# Editing a minibinder against a TfoX N-terminal domain-containing protein

Target, a TfoX N-terminal domain-containing protein from the Terrabacteria group: MTPASDEHFWVLAERLCAEPNVTRSTMMGLPCLRCDGQFFGCLDRRSGELVVKLAQTRVDKLVGAGHARPFAPAGRRFRQWATISVAQQDLWGDYLAEAMSFVMQAPDRSPDPRRGVSPTPTRRPQRTHR

Starting minibinder: EWIKFDYDAEFYKDDGKHYIELELYNDDDGYEYIQLDADNAEIEEDEDYGLKLMSATDKDGDTWNLIFESKDGERIVYVKK

Computed backbone of the complex, before any changes:
């Protein structure tokens, strides 16, 4: 299910993680890379494809040209992510480098986990059902 | 597989730690409440379209994935365990 493309991703990831600001992480159980706390590249192990974070306009151009597909978990398109096929794995290193540069240009941040939902007054939920 | 989230969720703080509690309904077991650790959650946002993807763990260490939609406030719209 994840043959040579899985190994190819990890070779690239190991090299990128030699940089002190690049770390391994997960998103949706997928192996991912962060640069300064920002995700920029993930391996979709089910399809064997690379998912990279890029500017929306760049993603739109790649998708429009047939060079990438949208990333749309649950049918909800995340417009700054592009899916790059296994057939293009010779370009994965270039896409990861481009993605890394993109997220470094946006130093405004790691998301705060505590912003996950609207700030509601803190009260432990009641066990009363509706 | 992703399921549409049609139940309640609540963000709360207890002793300085942040949690999300999900209400889920199961026809066999009734309501179930899942507490997720929000402090160590992995988050990705699409700020221009008001979408957020979060991965957080429950008390048993199982990973839950959430998609939030926000226009005037954030709400969970999809869940995947």
């Amino acid at each position: 299910m994840t043959p040579a493309s899985d190994e190819h991703f990890w070779v690239l990831a190991e090299r990128l993680c030699a940089e002190p600001n690049v770390t391994r992480s997960t998103m949706m159980g997928l192996p991912c890379l962060r640069c300064d706390g920002q995700f920029f590249g993930c391996l979709d192990r089910r399809s064997g494809e690379l998912v990279v974070k890029l500017a929306q306009t760049r993603v739109d151009k790649l998708v429009g040209a047939g060079h990438a597909r949208p990333f749309a978990p649950a049918g909800r398109r995340f417009r700054q992510w592009a899916t790059i096929s296994v057939a293009q794995q010779d370009l994965w290193g270039d896409y990861l480098a481009e993605a890394m540069s993109f997220v470094m240009q946006a130093p405004d941040r790691s998301p705060d986990p505590r912003r996950g939902v609207s700030p509601t007054p803190t009260r432990r939920p009641q066990r009363t059902h509706r | 597989e992703w399921i549409k989230f049609d139940y309640d969720a609540e963000f709360y703080k207890d002793d300085g730690k942040h949690y999300i509690e999900l209400e889920l309904y199961n026809d066999d077991d009734g309501y179930e409440y899942i507490q997720l650790d929000a402090d160590n959650a992995e988050i990705e946002e699409d700020e221009d379209y008001g979408l957020k993807l979060m991965s957080a763990t429950d008390k048993d260490g199982d990973t839950w994935n959430l998609i939030f939609e926000s226009k005037d406030g954030e709400r969970i719209v999809y869940v995947k365990k």

All structures and effects on binding described here were predicted by computer, not measured in a laboratory.

## Trial 1: L53E

L53E replaced binder Leu53, a strand residue resting against target Met27, Met28 and Phe78. Predicted affinity fell sharply, and no reliable binding arrangement emerged. Burying a carboxylate among these nonpolar side chains was probably too costly.

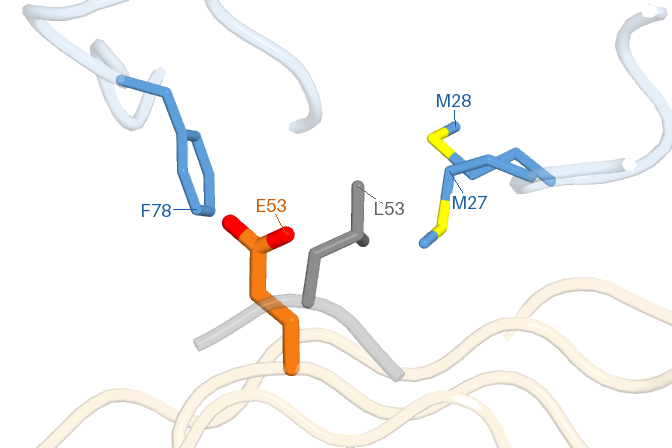
L53E laid onto the parent pose beside target Met27, Met28 and Phe78, with the old side chain gray, the new one orange and target residues blue. Each close-up shows one of several predicted models, with close polar atoms joined by dashes; some don't hold up in repeat predictions, and the text doesn't count them.

## Trial 2: L53Y

L53Y put an aromatic ring in place of the same leucine. The edit was predicted to be strongly deleterious, leaving the binder's placement uncertain. Tyrosine may have been too wide and rigid for the patch.

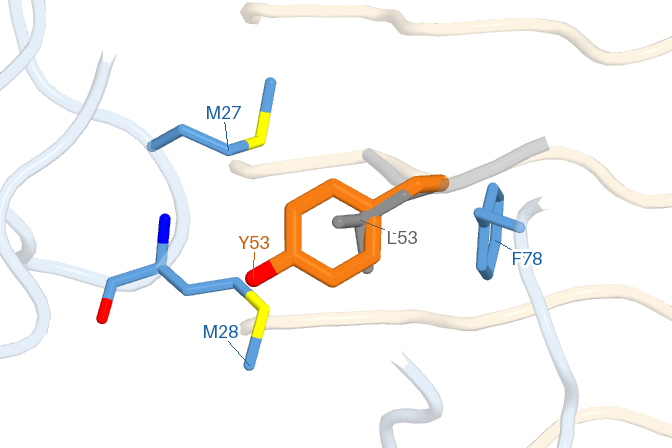
L53Y overlaid on the parent pose, with target Met27, Met28 and Phe78.

## Trial 3: L53A

L53A trimmed that leucine to a methyl group. This was predicted to destabilize the complex severely, and no dependable model resulted. Alanine presumably could not reach the target's methionines and phenylalanine.

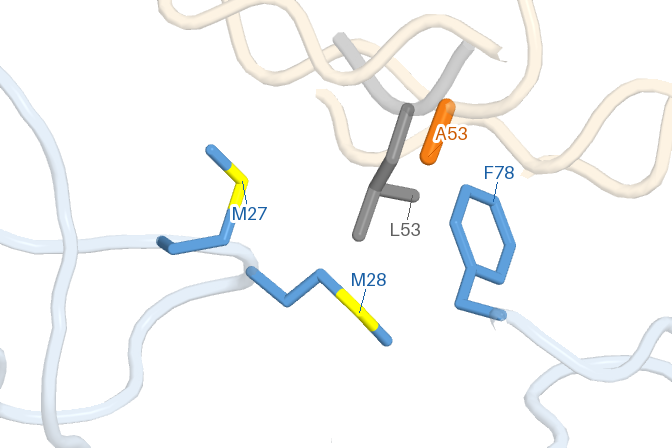
L53A overlaid on the parent pose, with target Met27, Met28 and Phe78.

## Trial 4: E42Y

E42Y replaced binder Glu42, a strand residue that formed a salt bridge with target Arg34 and lay against Phe39. Predicted affinity dropped steeply, with no credible docking. Crowding by the ring, loss of the polar pairing, or both could have been responsible.

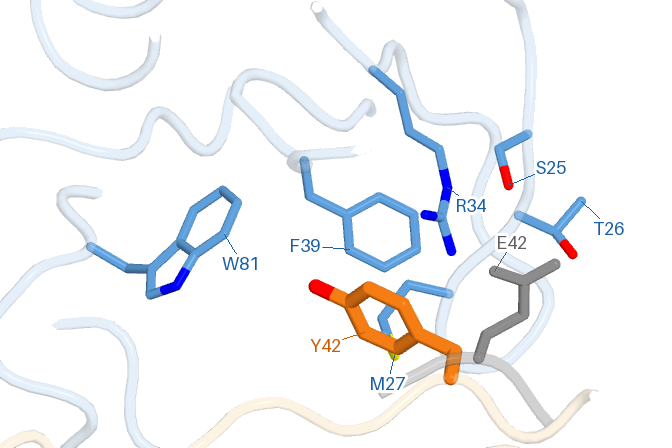
E42Y overlaid on the parent pose, with target residues including Arg34 and Phe39.

## Trial 5: E42Q, L53V and E74D

E42Q neutralized the binder's partner for target Arg34, L53V shortened its contact with the methionine patch, and E74D altered a strand residue whose backbone hydrogen-bonded to target Ser118. The set was predicted to be very harmful and gave no trustworthy complex. Valine's short reach would fit the alanine result, but no edit could be singled out.

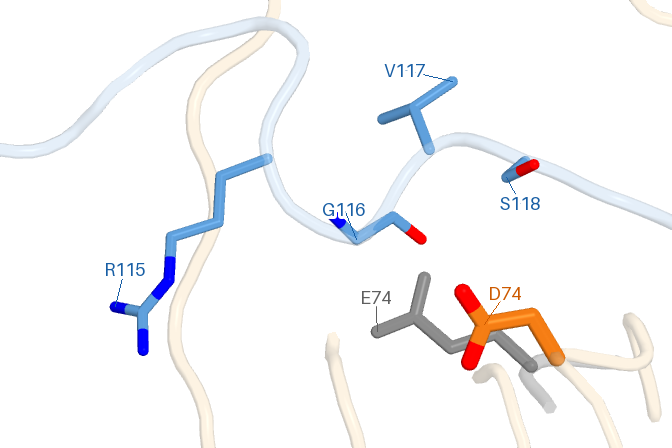
E74D with target Arg115, Gly116, Val117 and Ser118.

## Trial 6: F68E

F68E changed binder Phe68, whose ring extended from a strand to target Gly116 and Val117. The predicted effect was highly deleterious, and the binding mode became uncertain. Glutamate likely made a poor substitute for a nonpolar surface beneath this stretch of the target's tail.

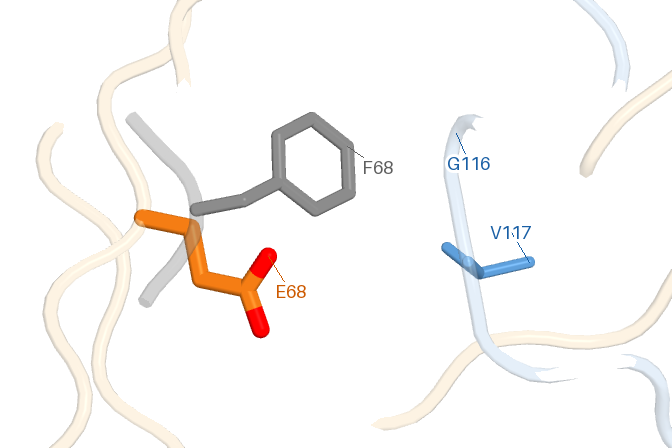
F68E overlaid on the parent pose, with target Gly116 and Val117.

## Trial 7: K13Y

K13Y replaced Lys13 on the binder's first strand, which only grazed target Thr122. Predicted affinity fell a long way, and the binder could not be placed reliably. So marginal a contact did not explain the loss.

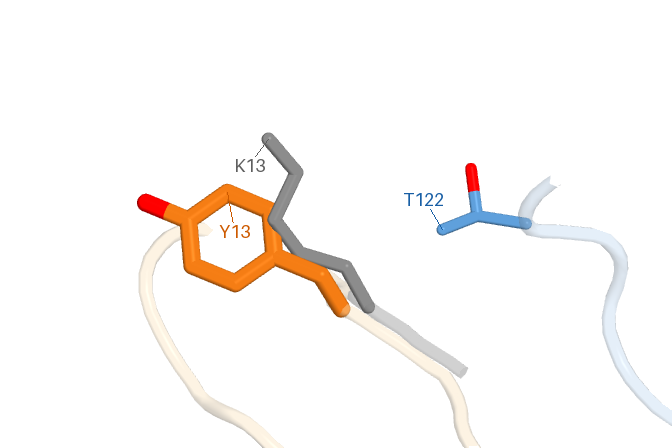
K13Y overlaid on the parent pose, with target Thr122.

## Trial 8: E44K

E44K reversed the charge of binder Glu44, a strand residue salt-bridged to target Lys53 and hydrogen-bonded to Trp81. The reversal was predicted to destabilize the complex greatly, and no convincing arrangement remained. Lysine would probably repel target Lys53 and could not accept the tryptophan's hydrogen bond.

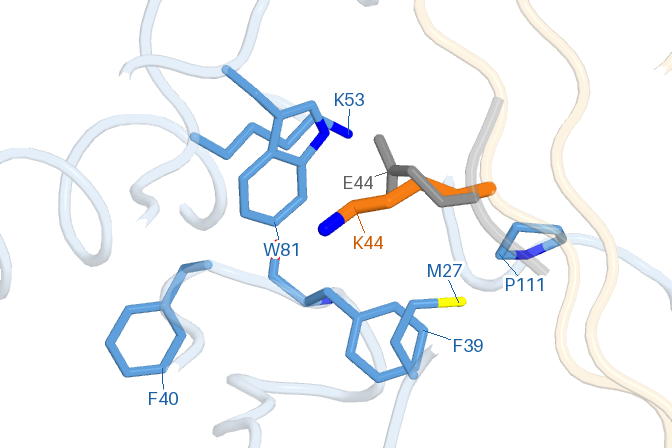
E44K overlaid on the parent pose, with target residues including Lys53 and Trp81.

## Trial 9: E45G

E45G removed the side chain of binder Glu45, a loop residue salt-bridged to target Arg115. The edit was predicted to be strongly beneficial, and the variant became the parent sequence.

Gly45 made no lasting target contact, but the binder shifted. Its Ala38 met target Pro113, Ile67 reached Phe78, and Tyr49 gained a hydrogen bond to Arg79 while losing its packing against Gln56. Releasing the salt bridge or loosening the loop may have allowed a better overall fit.

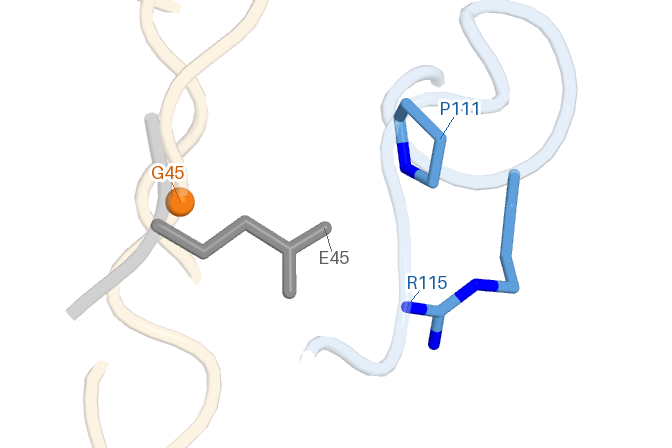
E45G with target Pro111 and Arg115.

## Trial 10: L51P

L51P replaced binder Leu51, a loop residue lying against target Arg76 and Phe78. It was predicted to be very harmful, with no reliable complex, so the parent sequence kept only E45G. Proline's restricted backbone or shorter reach may have been a poor match for the loop in this setting.

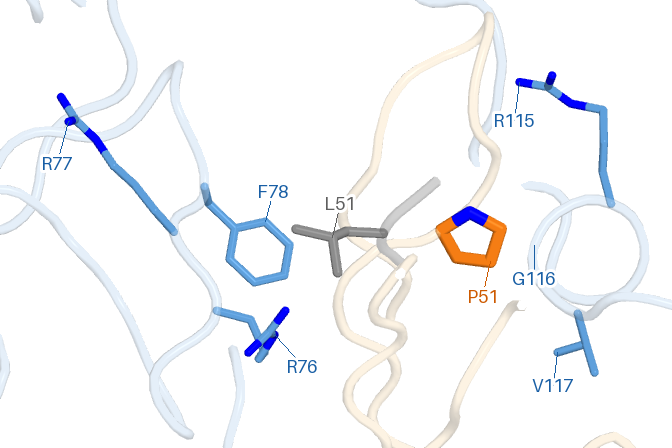
L51P overlaid on the parent pose, with target residues including Arg76 and Phe78.

## Trial 11: E42N, K52I and L53M

E42N, K52I and L53M changed three binder strand residues. In the parent sequence, Glu42 hydrogen-bonded to target Thr26, Lys52 touched Gly116 near the like charge of Arg115, and Leu53 contacted Met28 and Phe78. Predicted affinity rose, and all three edits were carried forward.

In a shifted pose, Asn42 hydrogen-bonded to target Arg34 and the Thr26 backbone, and touched Met27 and Phe39. Ile52 rested on target Pro111, while Met53 reached Met27, Met28, Phe71, Phe78 and Trp81. Relief of charge repulsion and fuller packing by a flexible methionine were plausible causes, though this trial could not separate them.

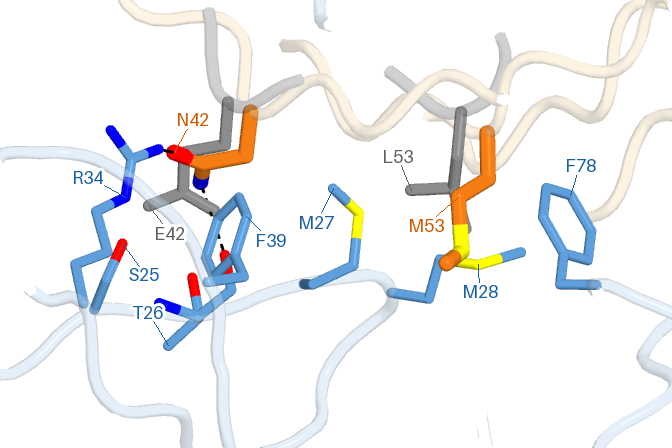
L53M and E42N with target residues including Thr26, Met27, Met28, Arg34, Phe39 and Phe78.

## Trial 12: R75V

R75V replaced binder Arg75, a strand residue that lay against target Pro121 and Arg124 despite sharing the latter's charge. The edit was predicted to destabilize the complex markedly and was dropped.

Val75 held no consistent target contact. The pose moved, and binder Phe11 lost target Ser118 and Pro119. The long side chain's packing may have mattered more than its charge repulsion.

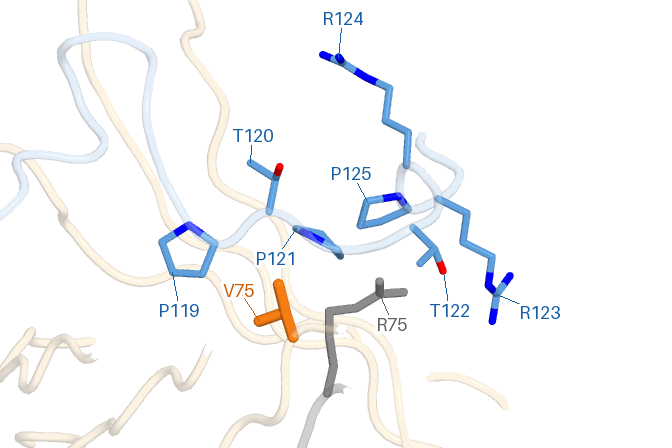
R75V with target Pro119 through Pro125.

## Trial 13: N42E

N42E restored glutamate where binder Asn42 contacted target Thr26, Met27, Arg34 and Phe39. The reversion was predicted to be neutral, and the parent sequence kept asparagine.

Glu42 touched and hydrogen-bonded to target Thr26, while binder Asp46 gained a salt bridge to Arg109. Either polar residue seemed adequate, suggesting that the gain in trial 11 came from K52I, L53M or both.

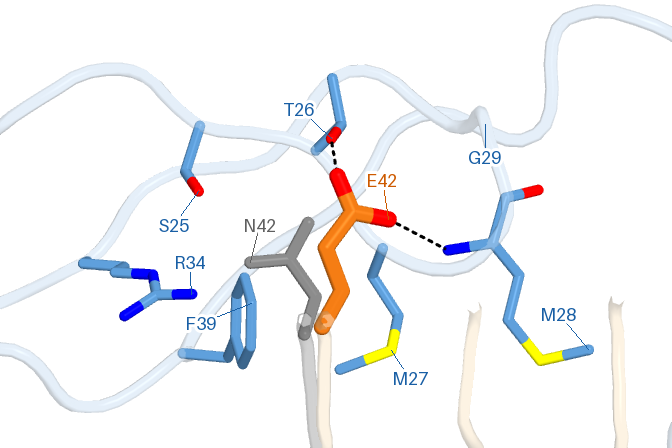
N42E with target residues including Thr26, Met27, Arg34 and Phe39.

## Trial 14: I43T, G45L and Y49E

I43T altered a binder strand residue touching target Pro111, Pro113 and Pro119. In the adjoining loop, G45L replaced a glycine that brushed target Ser110, and Y49E replaced a tyrosine contacting Gln56 and Arg79. Together they were predicted to be harmless but offered no gain, and none was kept.

Thr43 retained only target Pro113, Glu49 retained Arg79, and Leu45 found no stable partner. The pose shifted, and new contacts from binder Phe11 and Ile20 to target Arg114 may have offset the losses. Glycine was evidently not essential at position 45 in this combination.

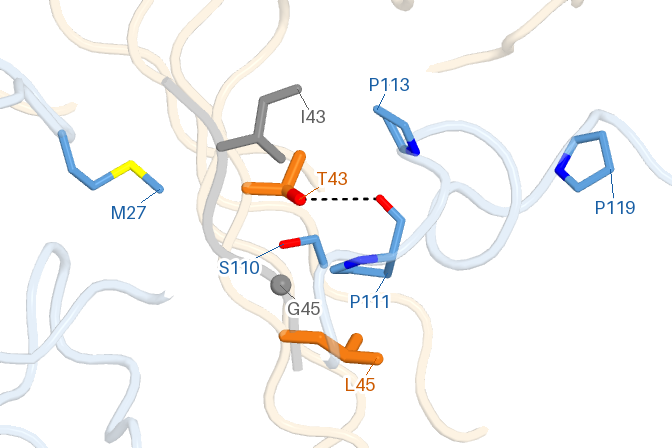
I43T and G45L with target residues including Ser110, Pro111, Pro113 and Pro119.

## Trial 15: L51P

L51P was applied to a parent sequence that now included Asn42, Ile52 and Met53, with binder Leu51 still against target Arg76 and Phe78. Predicted affinity rose, and the edit was carried forward.

Pro51 touched only target Phe78, but binder Asp46 gained a salt bridge to Arg109, and the backbone of Tyr49 hydrogen-bonded to that of target Arg79. Proline may have stiffened a useful loop shape. The contrast with trial 10 suggested that this depended on the intervening edits, two of which immediately followed it in the chain.

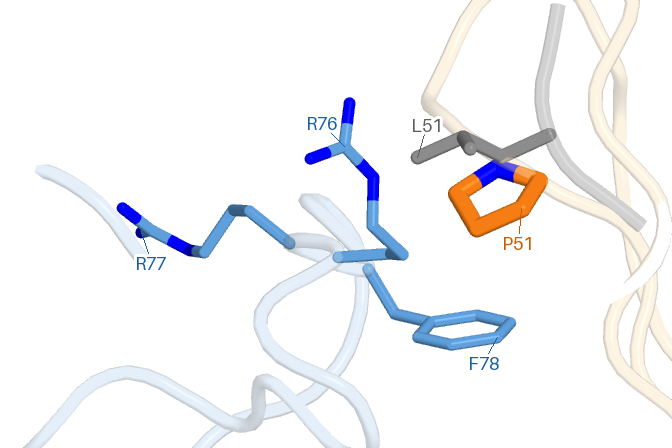
L51P with target Arg76, Arg77 and Phe78.

## Trial 16: E23D

E23D shortened binder Glu23, a strand residue salt-bridged to target Arg127 and hydrogen-bonded to His129. The predicted effect was neutral, and the edit was not adopted.

Asp23 kept neither contact, while binder His18 gained target Pro113 and Ile20 gained Pro119. The lost bonds near the target's end may have contributed little, or the new contacts may have compensated.

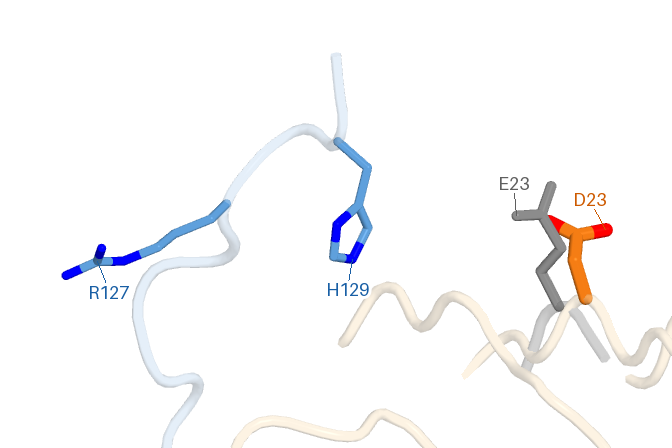
E23D with target Arg127 and His129.

## Trial 17: F11A

F11A removed the ring of binder Phe11, a strand residue touching target Pro113, Val117, Ser118 and Pro119. Predicted affinity stayed about level, and phenylalanine was retained.

Ala11 contacted target Arg115, while binder Ala38 met Arg114 and Ala41 met Pro113. The target's tail probably rearranged around the smaller residue.

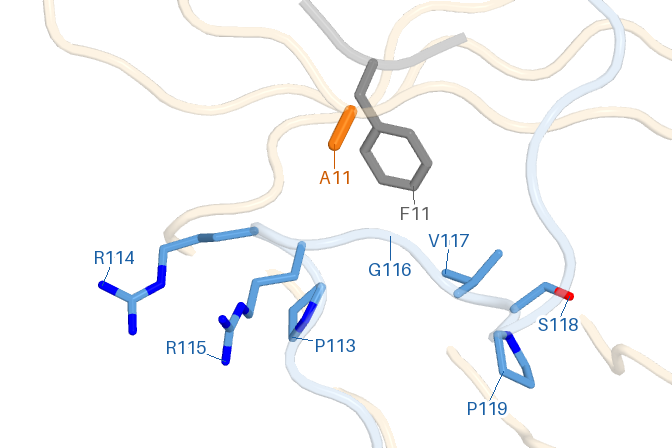
F11A with target Pro113 through Pro119.

## What the predictions favor for this target

The best design came from trial 15 and carried E42N, E45G, L51P, K52I and L53M. Its interface was modelled with confidence, and its predicted binding was far better than that of the starting design.

Final minibinder: EWIKFDYDAEFYKDDGKHYIELELYNDDDGYEYIQLDADNANIEGDEDYGPIMMSATDKDGDTWNLIFESKDGERIVYVKK

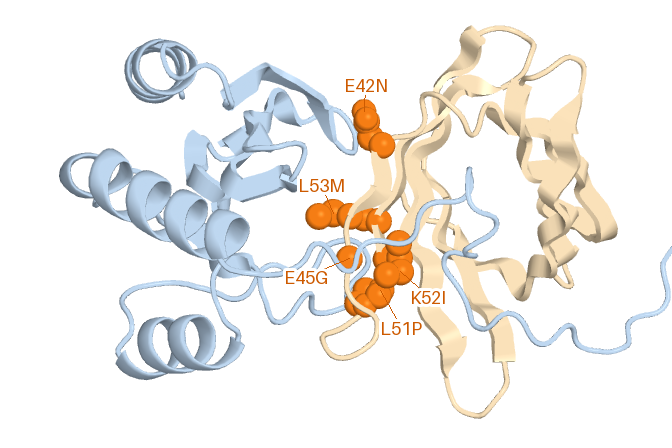
The whole final complex, with the target pale blue, the binder pale orange and side chains that differ from the start as orange spheres.

The predictions favored a sizeable, flexible nonpolar residue at binder position 53, leucine or methionine, against the target's Met27, Met28 and Phe78. Beside it, they favored an acid at binder position 44 for target Lys53 and Trp81, and asparagine or glutamate at 42 near target Thr26 and Arg34. In the binder's loop, glycine was preferred to glutamate at 45, and proline helped at 51 only once positions 42, 52 and 53 had changed.

Along the target's proline- and arginine-rich tail, the best design used Ile52 and Phe68 for nonpolar packing and Arg75 for reach. The side chains of binder Phe11 and Glu23 appeared less important, despite their contacts.

The predictions argued against glutamate, tyrosine or alanine at binder position 53, tyrosine at 13 or 42, lysine at 44, glutamate at 68 and valine at 75. All but the last were tried only on the starting design, which may have been unusually fragile, so the size of those penalties might differ in a better-anchored binder.